# Changing a nanobody against a LytTR-type protein

The target is an HTH LytTR-type domain-containing protein from Runella sp., and the sequence used here may be one domain of it. The site consists mostly of β-strand residues, with a few from loops.

Target sequence: MIALTQPNLPAFTQLSLLGGHVRIDFCDIVFIEGQGNYTKFHTREGQRILTSKSLSFYRETLPAEFLRVHKSYFVNSLFIKALDKEVVLLTNEVSIPVSRRRRREIKLQTSLQKI

Starting nanobody (VHH): QVQLVESGGGLVQAGGSLRLSCAVSGRITSDDSVGWFRQAPGKEREFVATIVLLNDYTLYADSVKGRFTISRDTAKNMVFLQMNSLKIEDTALYYCAVSRELIYDAPPPPSVYDYWGQGTQVTVSS

Predicted complex (target, then binder):
Amino acid sequence: MIALTQPNLPAFTQLSLLGGHVRIDFCDIVFIEGQGNYTKFHTREGQRILTSKSLSFYRETLPAEFLRVHKSYFVNSLFIKALDKEVVLLTNEVSIPVSRRRRREIKLQTSLQKI
Amino acid sequence: QVQLVESGGGLVQAGGSLRLSCAVSGRITSDDSVGWFRQAPGKEREFVATIVLLNDYTLYADSVKGRFTISRDTAKNMVFLQMNSLKIEDTALYYCAVSRELIYDAPPPPSVYDYWGQGTQVTVSS
Repeated sequence: MIALTQPNLPAFTQLSLLGGHVRIDFCDIVFIEGQGNYTKFHTREGQRILTSKSLSFYRETLPAEFLRVHKSYFVNSLFIKALDKEVVLLTNEVSIPVSRRRRREIKLQTSLQKI
Repeated sequence: QVQLVESGGGLVQAGGSLRLSCAVSGRITSDDSVGWFRQAPGKEREFVATIVLLNDYTLYADSVKGRFTISRDTAKNMVFLQMNSLKIEDTALYYCAVSRELIYDAPPPPSVYDYWGQGTQVTVSS
């Protein structure tokens, strides 16, 4: 049994919806897409979960593994297959555009995770 | 591809009840949500209710809470809208719709739904 909570972990290890009635482990979320006032969470199993909060609402609750690659996207760095100048290729074969401004930050973070 | 056929609309007196049915055919999975929307003349299409097929979680518009119930019959791929205590304001063309998204949080806009039926008319008279 692994301890469920620790003081030095992010406050949230799960996406919690509806006061906790629906919980999705962040390690199962591949990428997050913002569209207007809504956010879509894309899971490892191909599910698409819609919430009525904007992408910026989740910024403070997302674990450090989630990288802001574009104004409309966070990607889970654990699922990055390759990084190009203009796209991030994910392990599920989805390509996510990478903004010019964020390219440097992504390179630093992904090289620290690649060995 | 998904096809949707609504039925059960008609004329009903205020305070009465009516049950709408939506027959869903084609590719549908537990990762989908099925909803009801309505459109009164001169108004935009309005969310009524939705159900997540994975776990039967339901979400209702505030204007229908406690009066309308969305449910389904898994074996027959049918989704229902039981409408009780009907008001004149409930008069509208009612649409069944399918979304490929799991919808748990706050009323979704119509753009979230990818497939639509042709609608069934509900008219509530005094």

All structures and binding outcomes here are computed predictions rather than measurements. Numbering is sequential along each chain and follows no antibody scheme.

The starting binder works mainly through its third complementarity-determining loop, CDR3, which runs alongside the target strand from Gln47 to Thr51. Each trial makes one or more replacements in the reference, meaning the best binder design so far.

## Trial 1: Leu102Val/Tyr104Lys

With Leu102Val/Tyr104Lys, the nanobody is predicted to bind far more weakly. In the reference, CDR3 residue Leu102 lies against target Gln47 and Ile49 and forms backbone hydrogen bonds with Arg48 and Leu50. Binder Tyr104 covers target Leu17, Leu18 and Val22.

The variant cannot be placed reliably, so its contacts are unknown. A charged lysine probably suits that hydrophobic patch poorly, though the shorter valine may contribute. The starting design remains the reference.

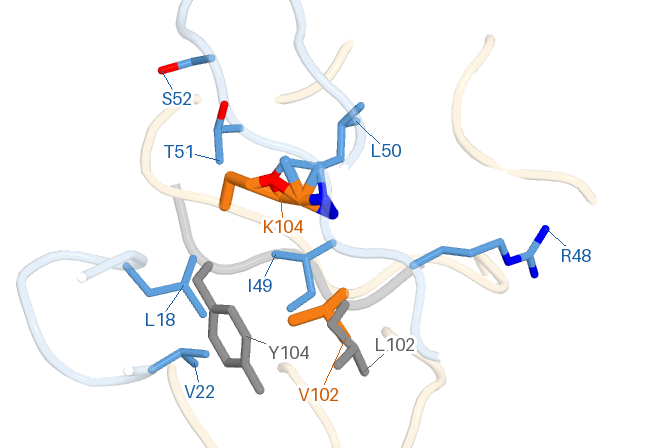
Leu102Val/Tyr104Lys near target Leu18, Val22 and Arg48 through Ser52, with old side chains gray, new ones orange and target residues blue. The close-ups each come from a single predicted structure, whose polar contacts are dashed; the text goes by what most predictions agree on, which may be fewer bonds.

## Trial 2: Tyr57Met/Leu102Ile/Ala106Asn

Tyr57Met/Leu102Ile/Ala106Asn leaves predicted binding about the same. Met57 in CDR2 keeps the tyrosine's contact with target Leu18, and Ile102 preserves the leucine's contacts, suggesting that both positions accept another hydrophobic side chain. In CDR3, Asn106 gains a hydrogen bond to target Ser52, while Asp105 loses contact with target Thr51. The reference is unchanged.

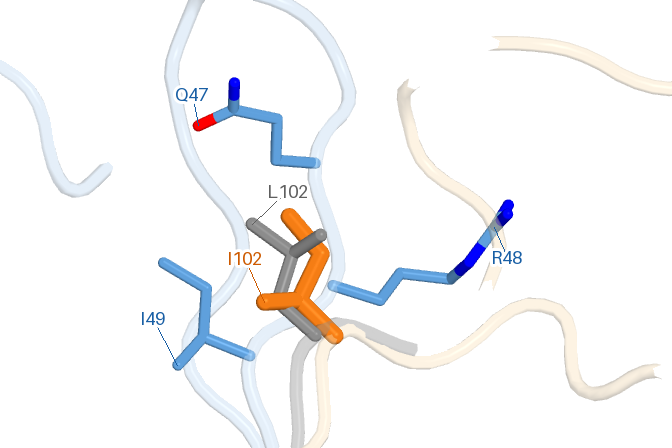
Leu102Ile beside target Gln47, Arg48 and Ile49.

## Trial 3: Ile103Trp

Ile103Trp is predicted to diminish binding. The larger CDR3 side chain still meets target Leu50 and now reaches Tyr38. However, binder Asp31 loses its hydrogen bond to target Gln47, and binder Glu101 no longer rests against target Lys40. The bulky ring may shift the fit elsewhere, and it is not kept.

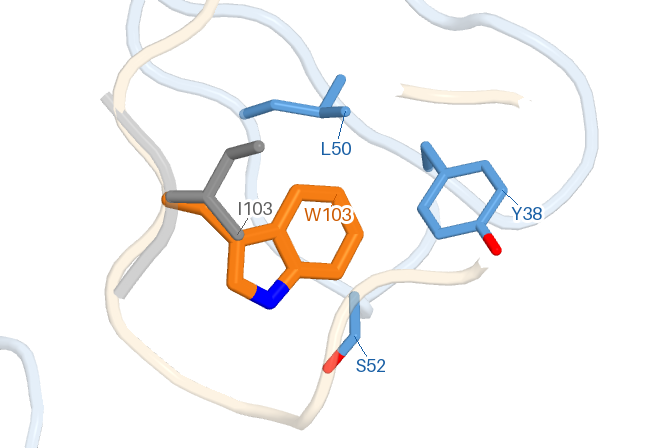
Ile103Trp with target Tyr38, Leu50 and Ser52.

## Trial 4: Glu101Ile/Asp105Gln

The Glu101Ile/Asp105Gln variant is predicted to bind much more weakly and is dropped. It removes two negative charges from CDR3: Glu101, which forms a salt bridge with target Lys40, and Asp105, which touches target Thr51. Losing both near a basic surface could be costly, but no dependable structure is available to support that idea.

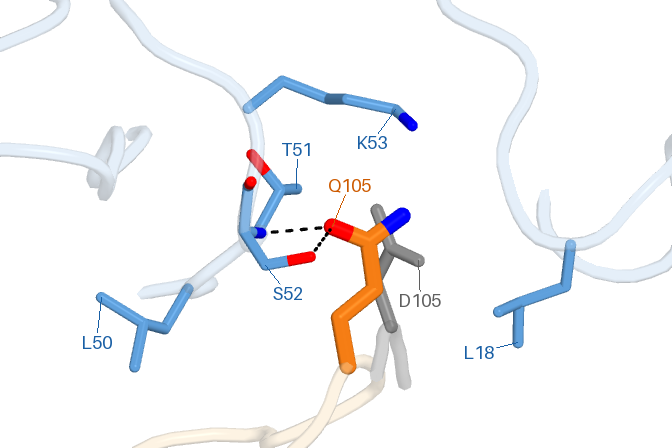
Asp105Gln near target Thr51, Ser52 and Lys53.

## Trial 5: Asp31Tyr/Pro109Leu/Val112Leu

Together, Asp31Tyr/Pro109Leu/Val112Leu is predicted to diminish binding, so the reference stands. Asp31 in CDR1 hydrogen-bonds to target Gln47, while CDR3 residues Pro109 and Val112 meet target Tyr38 and Leu50, respectively. Every replacement adds bulk, making crowding plausible, but the variant's placement is too uncertain to tell.

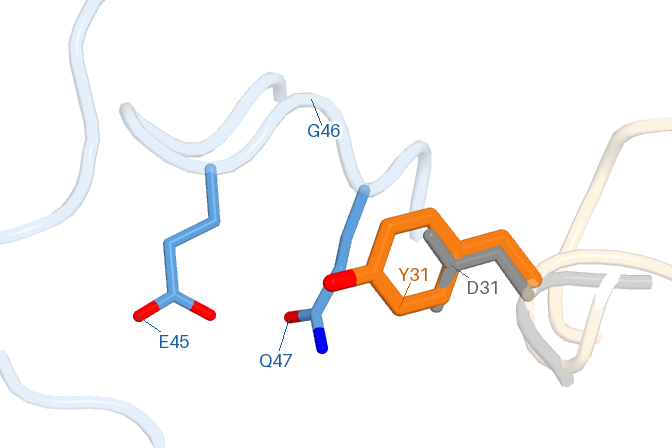
Asp31Tyr beside target Glu45, Gly46 and Gln47.

## Trial 6: Asp31Pro/Tyr104Leu

For Asp31Pro/Tyr104Leu, the prediction is far weaker binding, with no trustworthy arrangement of the complex. Proline lacks the polar side chain that aspartate offers target Gln47. Leucine is hydrophobic but may cover target Leu17, Leu18 and Val22 less well than a tyrosine ring. Either replacement could be responsible, and neither is kept.

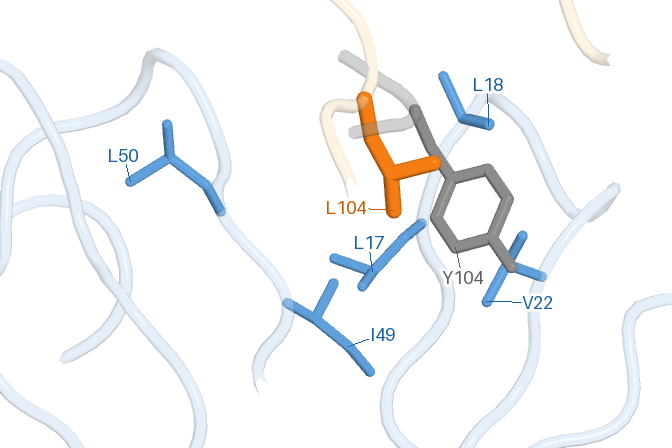
Tyr104Leu with target Leu17, Leu18, Val22, Ile49 and Leu50.

## Trial 7: Asp31Asn/Glu101Trp

With Asp31Asn/Glu101Trp, the nanobody is predicted to bind more tightly. Glu101 contacts target Lys40 and Arg48. Tryptophan gives up the salt bridge to Lys40 but spreads across both residues, plus His42, Ile49 and Leu50. The long carbon stems of lysine and arginine can make a good bed for an aromatic ring.

Binder Asn31 loses the hydrogen bond to target Gln47 and only grazes it. Broader packing at 101 is thus the likelier explanation, although it is not tested alone. This design becomes the reference.

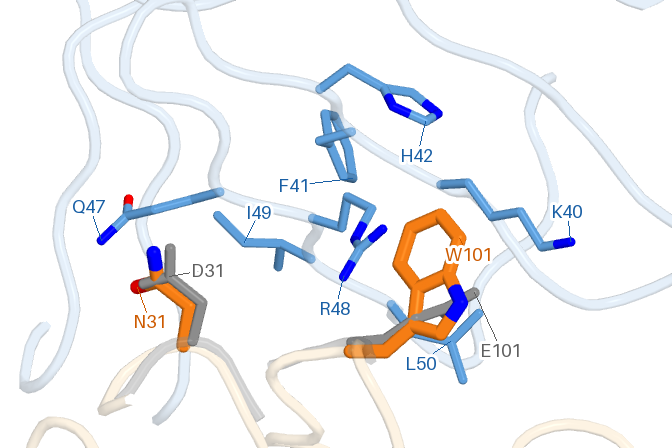
Asp31Asn/Glu101Trp with target Lys40, His42 and Gln47 through Leu50.

## Trial 8: Val52Gln/Arg100Gln/Pro108Glu

Val52Gln/Arg100Gln/Pro108Glu is predicted to diminish binding sharply and is set aside. In the reference, Val52 in CDR2 makes no consistent target contact. In CDR3, Pro108 brushes target Tyr38, and Arg100 lies along target Arg48, sharing a backbone hydrogen bond despite their like charges. The variant has no reliable placement, leaving the cause open.

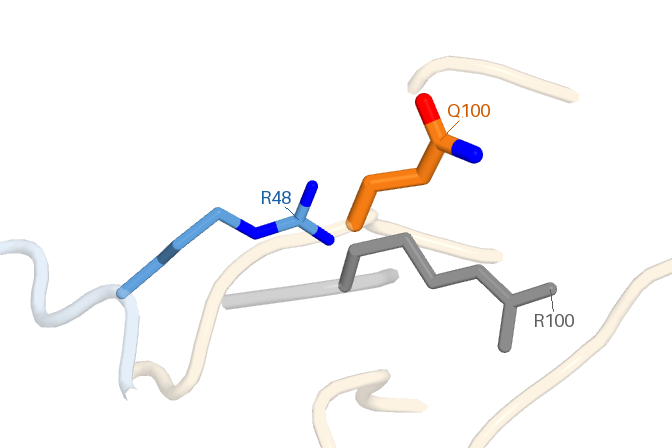
Arg100Gln beside target Arg48.

## Trial 9: Pro109Ala

The Pro109Ala variant is predicted to bind more weakly. The proline ring rests on target Tyr38, whereas alanine makes a backbone hydrogen bond to it. In this setting, the bond apparently does not make up for proline's packing or stiffness. The reference keeps Pro109.

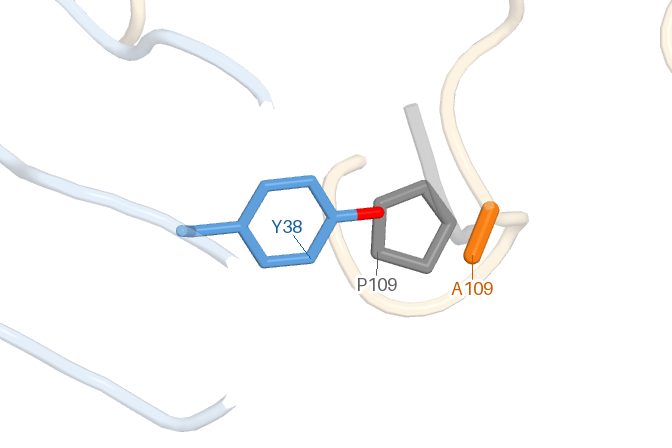
Pro109Ala beside target Tyr38.

## Trial 10: Arg100Tyr

Arg100Tyr is predicted to diminish binding and is not adopted. Tyrosine retains the packing and backbone hydrogen bond with target Arg48 while removing the like-charge pairing, and binder Asp32 gains a salt bridge to that arginine. These changes look favorable and do not explain the outcome.

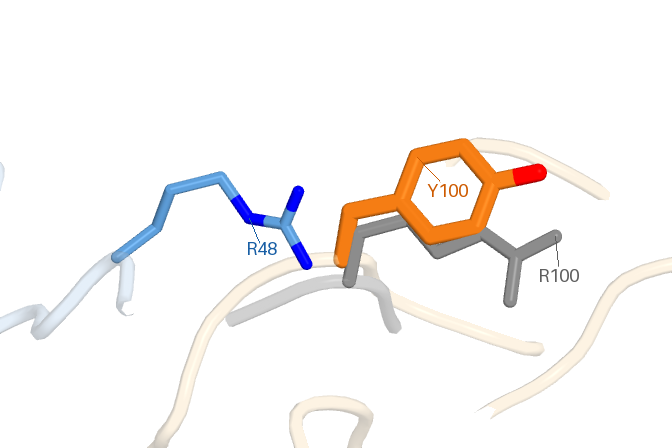
Arg100Tyr next to target Arg48.

## Trial 11: Leu102Ser

With Leu102Ser, the design is predicted to bind more weakly. Serine keeps the backbone bonds to target Arg48 and Leu50 but loses leucine's packing against Gln47 and Ile49. Elsewhere, binder Asn31 gains contact with target Gln47 and binder Asp32 a salt bridge to Arg48, while binder Arg100 loses its packing on Arg48 and binder Asp105 a hydrogen bond to target Ser52. Backbone pairing seems to benefit from a hydrophobic side chain here, and Leu102 stays.

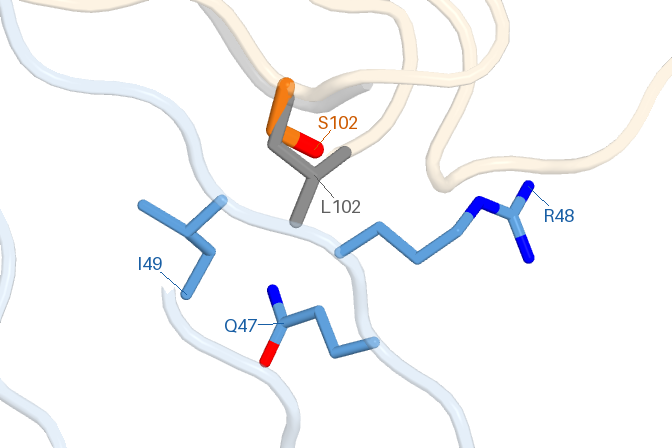
Leu102Ser with target Gln47, Arg48 and Ile49.

## Trial 12: Pro108Glu/Pro109Gly

The pair Pro108Glu/Pro109Gly is predicted to diminish binding. Position 108 skims target Tyr38 before and after, while Gly109 trades packing on that tyrosine for a backbone hydrogen bond, as alanine does. Removing adjacent prolines may also loosen the loop. The reference is retained.

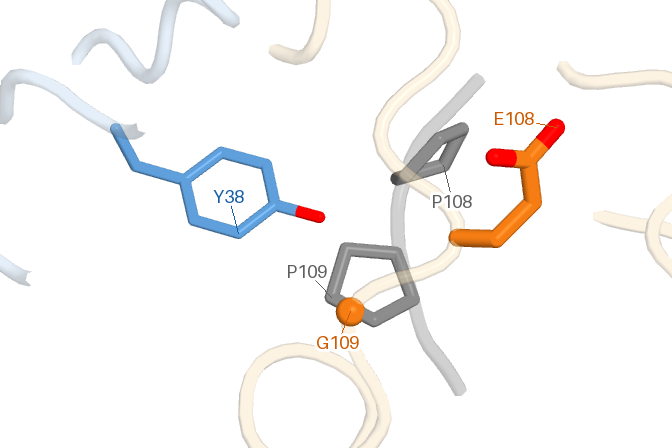
Pro108Glu/Pro109Gly near target Tyr38.

## Trial 13: Pro107Ile

Pro107Ile is predicted to boost binding. This CDR3 proline has only a glancing contact with target Tyr38, whereas isoleucine makes a backbone hydrogen bond to it. Binder Tyr104 also gains a backbone-to-backbone bond with target Leu50. Proline restricts backbone angles, so replacing it may let the loop settle along the target strand. Ile107 joins the reference.

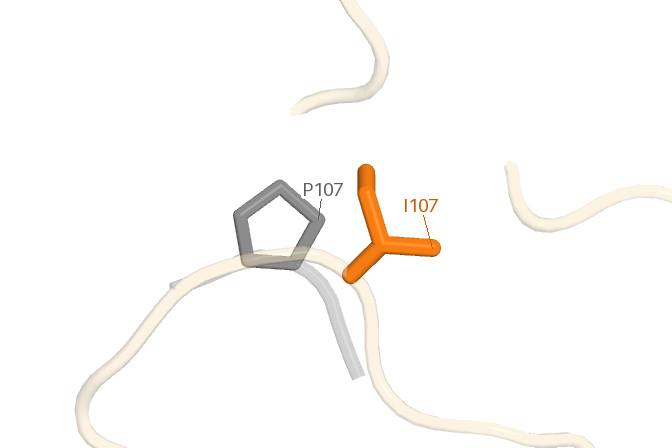
Pro107Ile, with no target residue near enough to be drawn.

## Trial 14: Asp32Glu/Arg100Ile/Pro109Gly

The Asp32Glu/Arg100Ile/Pro109Gly variant is predicted to bind more tightly and becomes the reference. Uncharged Ile100 lies against target Arg48 and makes a backbone hydrogen bond that Arg100 lacks in the preceding reference. Glu32 in CDR1 just reaches the same arginine, where aspartate has no steady contact. Gly109 again exchanges packing for a backbone bond to target Tyr38, while binder Ile107 loses its own.

Binder Asn31 and Leu102 also gain a backbone bond and packing, respectively, with target Arg48, and binder Asp105 pairs its backbone with target Ser52. Closer pairing along the strand may explain the gain, but no single replacement can take the credit.

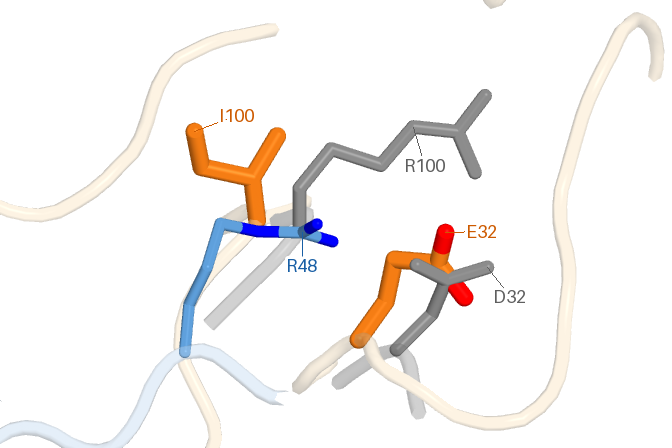
Asp32Glu/Arg100Ile around target Arg48.

## Trial 15: Ile100Gln/Ile107Pro/Pro108Glu

With Ile100Gln/Ile107Pro/Pro108Glu, the nanobody is predicted to bind far more weakly. Gln100 keeps the backbone bond to target Arg48 but loses the packing, and Pro107 makes no lasting contact. Glu108 gains a hydrogen bond to target Tyr38, and binder Asp105 touches target Thr51.

Meanwhile, the backbone bonds from binder Tyr104 to target Leu50 and binder Gly109 to target Tyr38 disappear. This fits the idea that Pro107 hinders backbone pairing, though all three replacements may matter. None is carried forward.

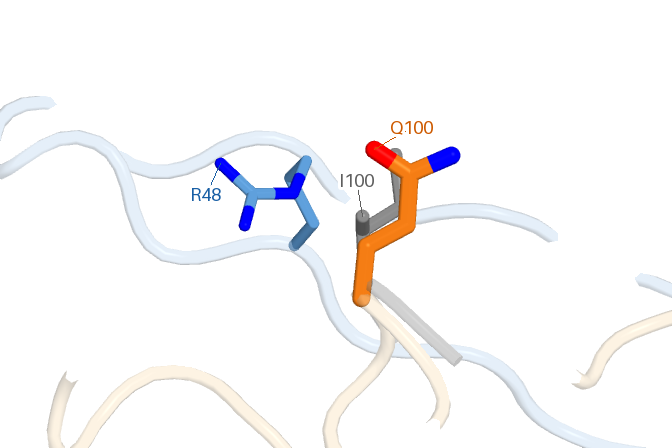
Ile100Gln beside target Arg48.

## The resulting design and what the target favors

The best design overall comes from trial 14 and carries Asp31Asn/Asp32Glu/Arg100Ile/Glu101Trp/Pro107Ile/Pro109Gly. It is predicted to bind far more tightly than the start, with moderate confidence in the modelled interface.

Final nanobody: QVQLVESGGGLVQAGGSLRLSCAVSGRITSNESVGWFRQAPGKEREFVATIVLLNDYTLYADSVKGRFTISRDTAKNMVFLQMNSLKIEDTALYYCAVSIWLIYDAIPGPSVYDYWGQGTQVTVSS

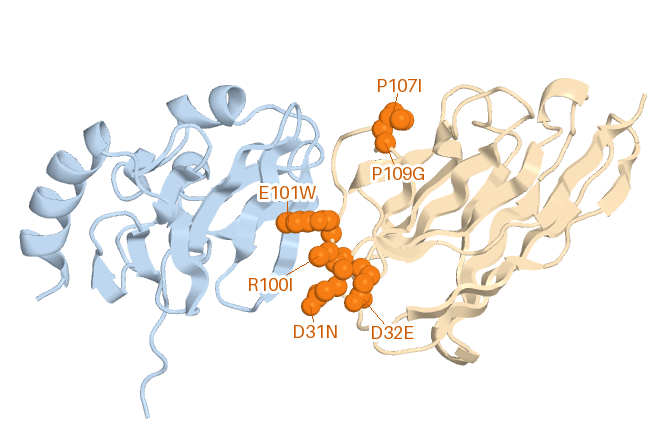
The whole final complex, with the target pale blue, the binder pale orange and side chains that differ from the start as orange spheres.

The predictions favor a CDR3 whose backbone at 102, 104 and 105 pairs with target Arg48, Leu50 and Ser52, supported by hydrophobic side chains. The favored set has isoleucine at 100 against target Arg48, a broad aromatic at 101 over target Lys40 and His42, leucine or perhaps isoleucine at 102, and tyrosine at 104 on the target's Leu17, Leu18 and Val22 patch. Binder Asp105 adds a salt bridge to target Lys53, while binder Tyr57 meets target Leu18 and binder Val112 meets target Tyr38 and Leu50.

Isoleucine in place of proline at 107 is the only gain isolated by a single replacement. Glycine at 109 appears in both a gain and a loss, so it is supported only in combination.

The predictions argue against tryptophan at 103, serine at 102, tyrosine at 100 and alanine at 109. With less certainty, because these appear only alongside other replacements, they also disfavor replacing Tyr104 or placing glutamine at 100 or glutamate at 108.